Nanobody recognition of a bacterial enoyl-ACP reductase-like protein

The site on this bacterial enoyl-ACP reductase-like protein posed a problem of mixed chemistry. Tryptophan, phenylalanine and leucine side chains lay among asparagines and backbone amides, so a binder had to cover nonpolar surface without leaving polar groups buried and unpaired. The binder was a 116-residue nanobody. All structures and binding effects described here were computed and would need experimental confirmation.

Target sequence: MKKTGSITILTASSTAARLPGTAGLAAINGALEIMVPILAKDLKPIRVNAISPGVIDTPWWNFLNEKDKQETFRQFSQQIPVGRIGAAEEIAQAIAGVVTNNYLNGSVIFCHGGLS

Starting nanobody: QVQLVESGGGLVQPGGRLRLSCAASGFTFSTYNMQWYRQSPGTERELVAAILNDGGYTDYGDSVKGRFTISRDNAKTTVYLEMNSLKPEDTATYYCSASDYTRQYWGRGTQVTVSS

Structure prediction before any mutation:
């Protein structure tokens, strides 16, 4: 018998999806959030989940010079309830949790330190 | 199989101009932020210019603001650096770079020499 697999979707950063000039990313993220629980039903018994990251320290921010990047991170750290930027490892841990927990299905899990 | 190939470097007199190009292949260009860095012997590599994946935001190192302009053509998978009012301190090897949430790729560099 084949094992049942799972699909884990990583959405674009939810904070980036709310910035001016990111309406297309916001639309894609919104579509994925609605789609995930529907896909879980349509593709049963394959589990389908998504991780929606917040502000994470990754090379993606290299569109800013170092001074501007650090100021941006400082500003976000003030807004984020846990008081800091997330690490790439913390998103990896969330993905691993979703992949290994066979009762998680149809969920969009926001991993953003409380920033909404 | 990722390739970033810089061209357009050379020898130019102070006050002159150059246009650098970086042709990209082997990845989905429109999802990557693009950068130009430079390095002179004995110095740390420094950011010169950066541009967001859709072209909607640019940033520059303090020493080149107002003289250099970064742009991208996603249909041609190419990023450009227009360099005006060149100074001897702009002499360096210029590197193209591409980054997303997980990876950063580098070109081999092109030499720019500003000298009488």

Residues are numbered sequentially along each chain, without an antibody numbering scheme. At the start, the nanobody's binding loops (CDRs) gathered around the target's Thr58 to Asn65. Each trial was compared with the working design, the best found up to that point.

Trial 1. With N33L, A50E, D100S and Y101I introduced, predicted affinity fell sharply. The binder's Asn33 had hydrogen-bonded to the backbone of target Trp60, which a leucine side chain cannot do, and its Ala50 had lain against target Phe63, an unpromising place for a charge. In CDR3, Asp100 had made a backbone bond to Trp60, and Tyr101 had covered target Thr58 and Trp60. No reliable pose emerged, and no single substitution could be blamed.

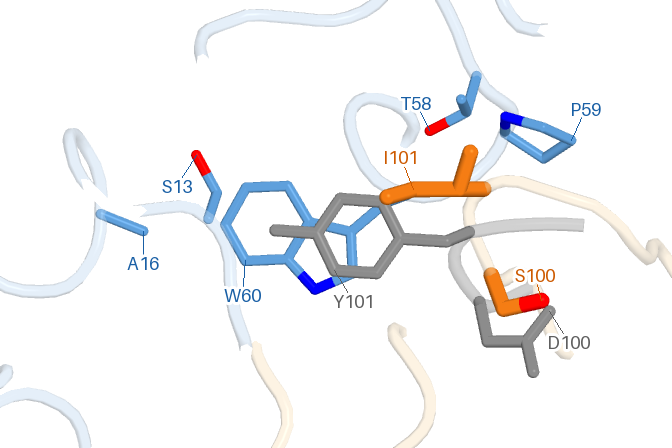
Y101I and D100S laid onto the earlier pose near target Thr58, Pro59 and Trp60, with old side chains gray, new ones orange and target residues blue. The close-ups each come from a single predicted structure, whose polar contacts are dashed; the text counts only contacts that most of the models share.

Trial 2. Taken together, Y57R and S99P appeared to disfavor binding strongly in the model. Tyr57 of CDR2 had rested on target Phe63 and Leu64, and Ser99 of CDR3 had hydrogen-bonded to the backbone of target Pro59. Arginine brought charge to a nonpolar contact and proline removed hydrogen-bond donors, either of which might explain why the variant could not be placed with confidence.

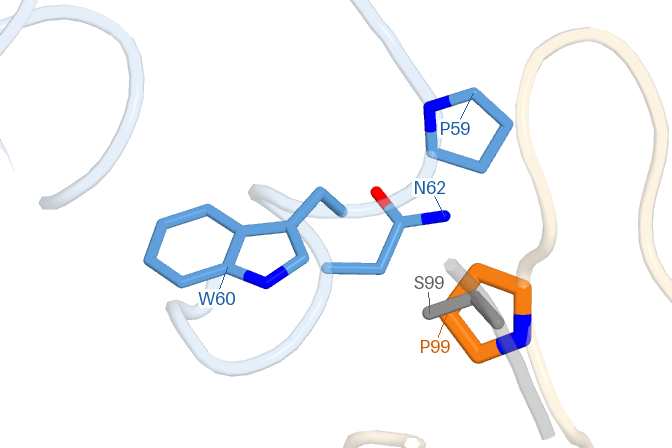
S99P laid onto the earlier pose beside target Pro59, Trp60 and Asn62.

Trial 3. Applied to this binder, Q35L and Y57F were predicted to be highly detrimental. Gln35 of CDR1 had touched target Asn62, and leucine offered that amide no polar partner. Phenylalanine preserved the ring that had met target Phe63 and Leu64, losing only a hydroxyl. The old contacts did not readily account for the absence of any dependable pose.

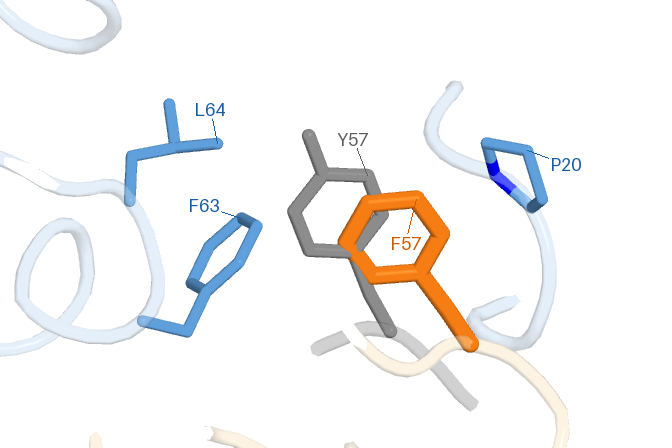
Y57F with target Pro20, Phe63 and Leu64.

Trial 4. Predicted binding after A50L and Y101Q deteriorated greatly. Leucine may have crowded target Phe63 where the binder's small Ala50 had fitted, while glutamine gave up the aromatic surface that Tyr101 had presented to target Thr58 and Trp60. The model found no convincing arrangement of the complex.

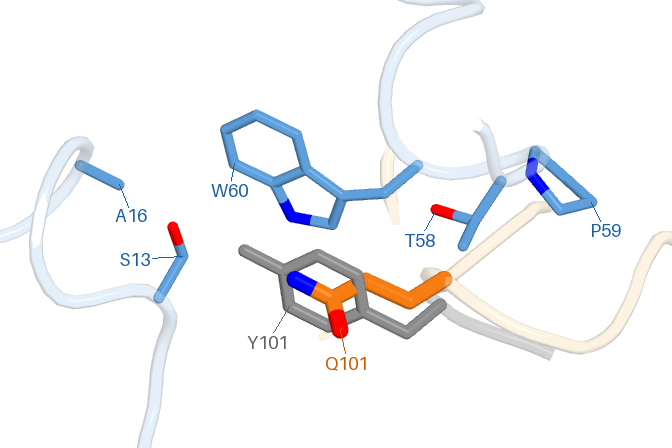
Y101Q laid onto the earlier pose near target Thr58, Pro59 and Trp60.

Trial 5. The N33S variant was expected to bind about as well as the working design. The shorter CDR1 side chain lost its bond and packing with target Trp60 and only grazed Phe63. The binder's Ser99 meanwhile switched its hydrogen bond from the target's Pro59 backbone to Asn62, perhaps in compensation. The starting sequence remained the working design.

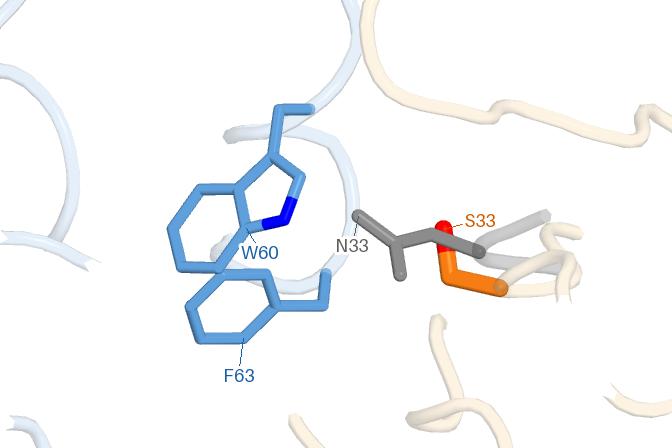
N33S beside target Trp60 and Phe63.

Trial 6. With S30M, N33S, D59N and Y101M introduced, predicted affinity rose sharply. The binder shifted, and Met30 of CDR1 met the target's helical Gly24 and Ile28, where serine had made no steady contact. Ser33 bonded to the backbone of target Trp60. Met101 exchanged tyrosine's contacts with target Thr58 and Trp60 for a broader set comprising Ser13, Pro53, Ile56, Trp60 and Trp61, as suits a flexible, nonpolar chain. In CDR2, Asp59 had bonded to target Asn65 but lain near the like charge of Asp68; neutral Asn59 bonded to the target backbone at Asn62 and Leu64. Wider nonpolar burial and relief of repulsion were plausible causes, although the credit could not be divided. This variant became the working design.

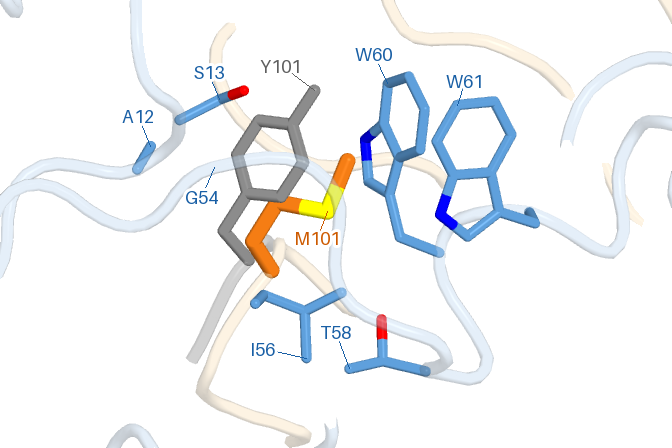
Y101M near target Ser13, Ile56, Trp60 and Trp61, with the old binder laid onto the new pose.

Trial 7. Taken as a pair, I51W and R103I appeared strongly unfavorable for computed binding. Ile51 of CDR2 had scarcely reached target Phe63, and Arg103 of CDR3 had leaned on target Leu10. No trustworthy pose was obtained. Position 51 usually faces into a nanobody's core, so tryptophan may have disturbed the binder itself.

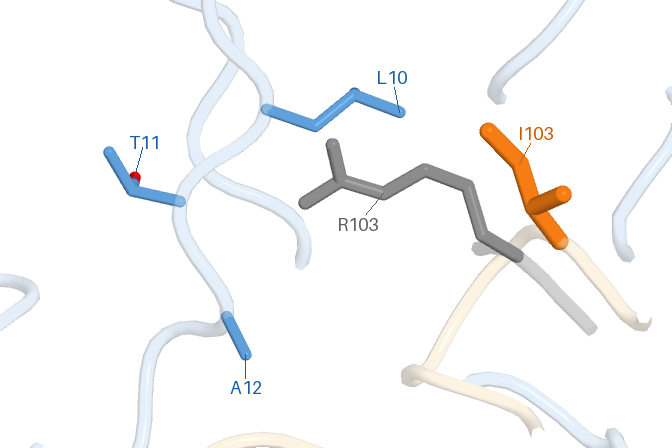
R103I with target Leu10, Thr11 and Ala12.

Trial 8. Applied alone, D100A was predicted to be very detrimental. The backbone at this CDR3 position changed its hydrogen-bond partner from target Thr58 to Trp60. Elsewhere, the binder's Thr31 left target Ile28 and its framework Tyr37 lost a bond to target Asn62, while some contacts of the starting pose returned. Since Asp100 had bonded through its backbone, its side chain may have served indirectly, by shaping the loop.

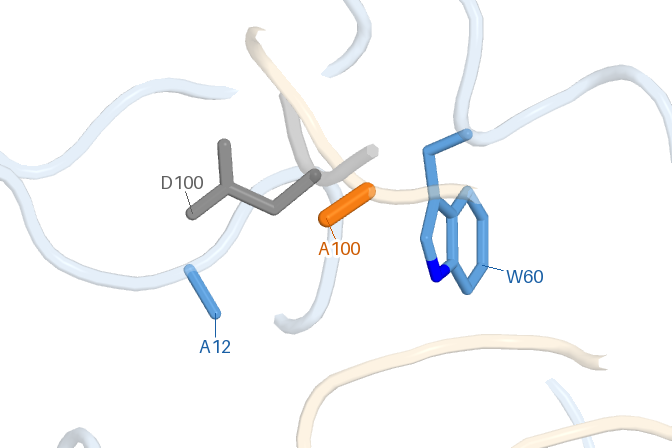
D100A with target Ala12 and Trp60.

Trial 9. Modelled binding after D100I deteriorated severely. No credible pose remained to replace the one in which Asp100 bonded to target Thr58. Both a small and a bulky nonpolar replacement had now fared badly, suggesting that aspartate's polarity or charge mattered more than size alone.

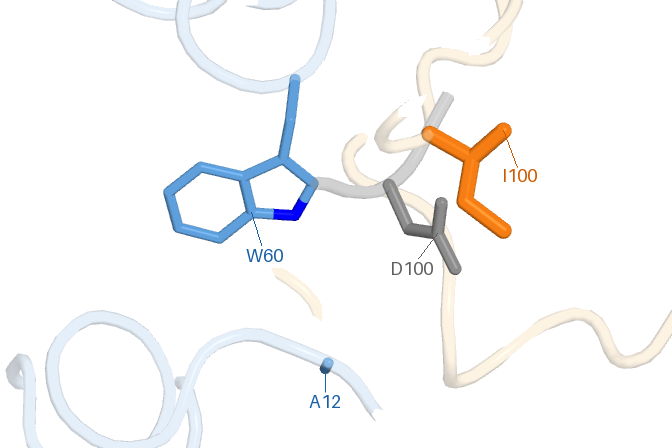
D100I with target Ala12 and Trp60.

Trial 10. The N53D variant was predicted to bind about as well. Aspartate, nearly identical in shape to asparagine, preserved this CDR2 position's hydrogen bond to target Trp60 and also packed against it. An oxygen acceptor, available on either side chain, was probably sufficient. The working design kept Asn53.

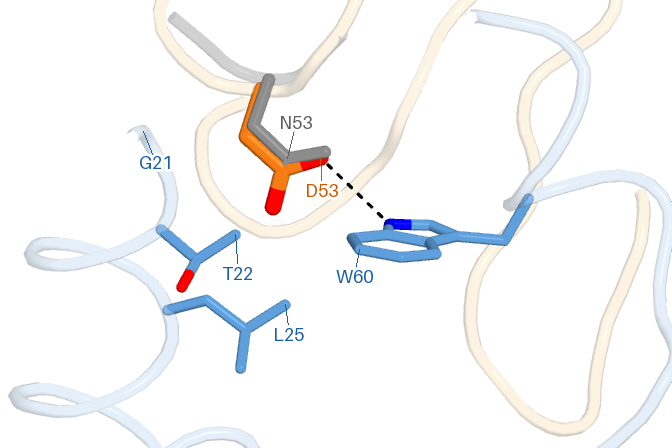
N53D among target Gly21, Thr22, Leu25 and Trp60.

Trial 11. With S99W introduced, the computed affinity fell. Tryptophan retained serine's contacts with target Pro59 and Trp60 and added Thr58. However, the target's Thr58 now bonded to the backbone of binder Met101 instead of Asp100, Met101 left target Pro53, and binder Thr31 left target Ile28. The large ring seemed to gain its contact by displacing its neighbors.

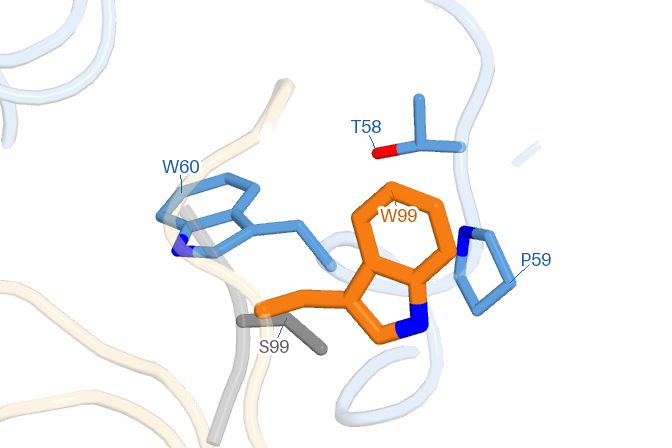
S99W against target Thr58, Pro59 and Trp60.

Trial 12. Taken together, I51V and T102V appeared to favor binding in the model. Val51, like isoleucine, only brushed target Phe63. In CDR3, Val102 kept threonine's contacts with target Leu10 and Ile91 but not with Pro53. Replacing a hydroxyl with a methyl beside those aliphatic residues plausibly lowered the cost of shedding water, though neither substitution was tested alone. Both entered the working design.

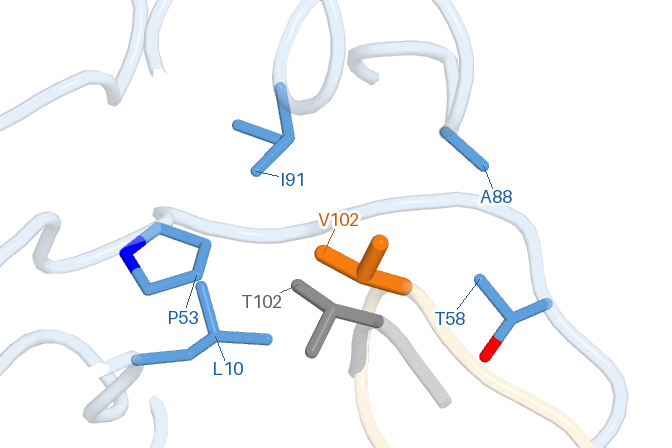
T102V near target Leu10, Pro53 and Ile91.

Trial 13. Applied to this binder, N59L and R103N were predicted to be highly detrimental. Leu59 lacked asparagine's bonds to the target backbone at Asn62 and Leu64 and touched only Phe63. Asn103 lost arginine's contact with target Leu10 and barely reached Pro59. The pose shifted, and the binder's Ser33 lost its bond to target Trp60. Removal of the amide at position 59 was a likely, but unproven, cause.

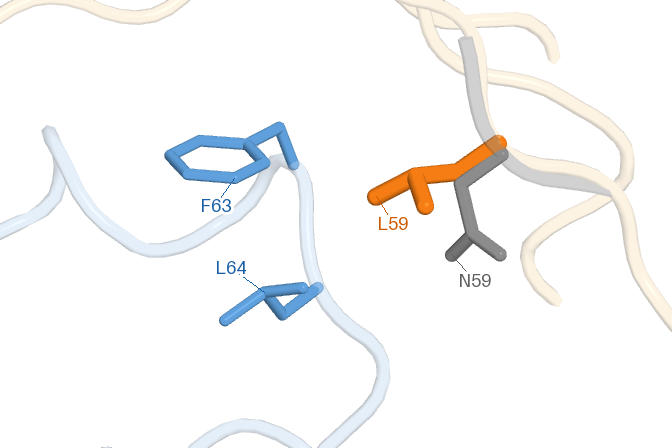
N59L beside target Phe63 and Leu64, with the old binder laid onto the new pose.

Trial 14. Predicted binding after S33V, A50Q, V51Y and D54Y deteriorated greatly. Valine removed the hydroxyl available to the backbone of target Trp60. The other substitutions enlarged CDR2, where Ala50 had touched target Asn62, Val51 had skimmed Phe63, and Asp54 had paired backbones with Gly21. Crowding was conceivable, but there was no reliable pose to examine.

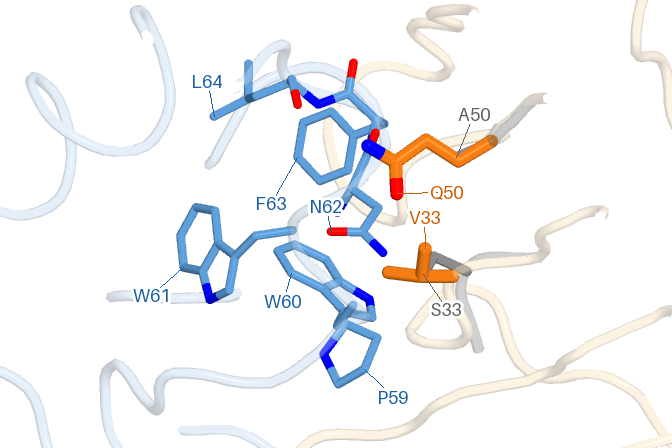
S33V and A50Q laid onto the earlier pose along target Pro59 to Leu64.

Trial 15. The R103E variant was expected to bind the target better. Glutamate gave up arginine's contact with target Leu10 and formed no steady replacement, while the binder's Tyr57 gained contact with target Gly21. These small changes did not explain the gain, which might have reflected longer-range electrostatics or loop conformation. Glu103 was carried into the working design.

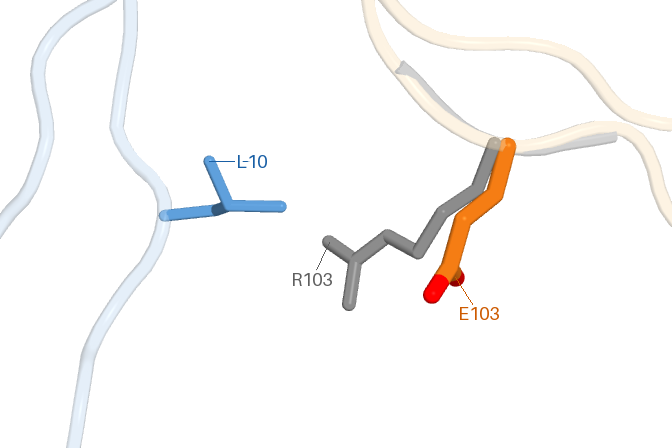
R103E near target Leu10.

Trial 16. With T28W and N53S introduced, predicted affinity fell. Trp28 of CDR1 reached target Leu32, whereas threonine had just grazed target Ile28. Ser53 lost the hydrogen bond and packing with target Trp60, and the binder's Leu52 and Asp54 lost contacts with target Gly21, although Tyr57 gained a bond to the target's Pro20 backbone. Serine was possibly too short for the role that asparagine and aspartate had both filled.

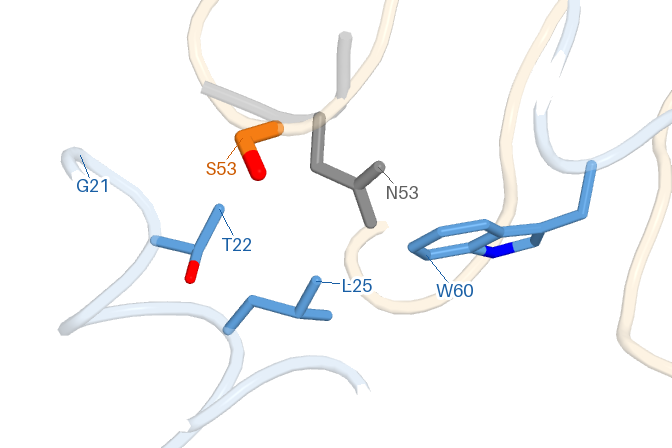
N53S among target Gly21, Thr22, Leu25 and Trp60.

Trial 17. Taken together, S33F, A50L, D54S and Y57E appeared to disfavor computed binding strongly, leaving no dependable pose. Phenylalanine and leucine added bulk where small binder residues had met target Trp60 and Asn62. Asp54 had engaged target Gly21 to Ala23, including a bond to the Ala23 backbone, and Tyr57 had covered target Pro20 and Gly21. Serine's shorter reach and glutamate's lack of a ring may also have contributed.

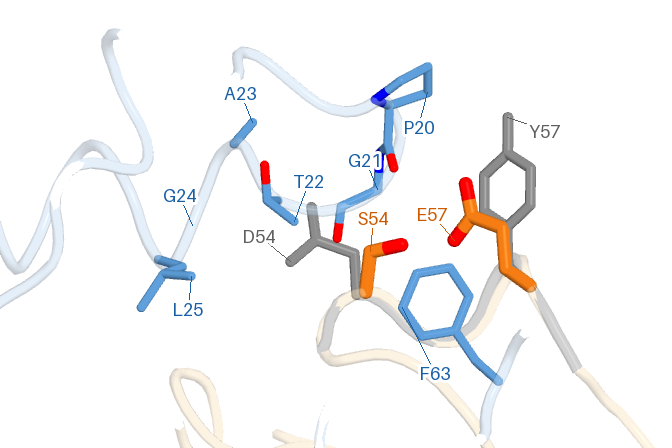
D54S and Y57E laid onto the earlier pose along target Pro20 to Leu25.

Trial 18. Applied to this binder, S33Q, N53D, Y57Q and S99N were predicted to be very detrimental. Gln33 kept the bond to the backbone of target Trp60 and added contact with Phe63, but Asp53 lost its Trp60 bond. Gln57 moved from target Pro20 and Gly21 to Phe63, Asn99 lost contact with target Pro59, and the binder's Asp100 no longer bonded to target Thr58. Because N53D alone had been tolerated in an earlier design, the other substitutions or their combination seemed the likelier cause.

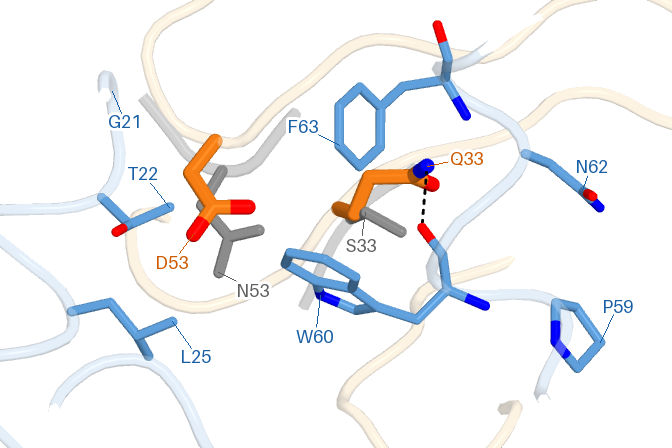
S33Q and N53D near target Gly21, Thr22, Leu25, Trp60 and Phe63.

The best design was that of trial 15, which carried S30M, N33S, I51V, D59N, Y101M, T102V and R103E. It had a confidently modelled interface and was predicted to bind far better than the starting nanobody.

Final nanobody: QVQLVESGGGLVQPGGRLRLSCAASGFTFMTYSMQWYRQSPGTERELVAAVLNDGGYTNYGDSVKGRFTISRDNAKTTVYLEMNSLKPEDTATYYCSASDMVEQYWGRGTQVTVSS

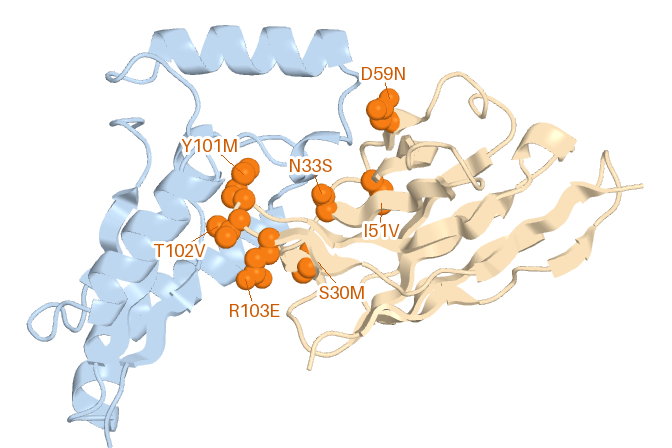
The final complex, with the target pale blue, the binder pale orange and side chains that differ from the start as orange spheres.

The predictions favored a binder that surrounded target Trp60 and extended onto nearby nonpolar surface. The best design placed binder Met101 against target Pro53, Ile56, Trp60 and Trp61, Met30 against Gly24 and Ile28, and Val102 against Leu10 and Ile91, although each arrived with other substitutions. Its Leu52, Asp54 and Tyr57 together covered the target loop beginning at Pro20.

Among the binder's polar positions, the predictions favored a small hydrogen-bonding residue at 33 and asparagine or aspartate at 53, both directed at target Trp60, and a neutral amide at 59 for the target backbone at Asn62 and Leu64. Aspartate was preferred at 100, and glutamate over arginine at 103. The clearest things to avoid were nonpolar replacements for Asp100 and a large ring at 99. Bulk at 50 or 51, nonpolar residues at 33 or 59, and loss of Tyr57 also accompanied weaker predicted binding, but only in combination with other changes.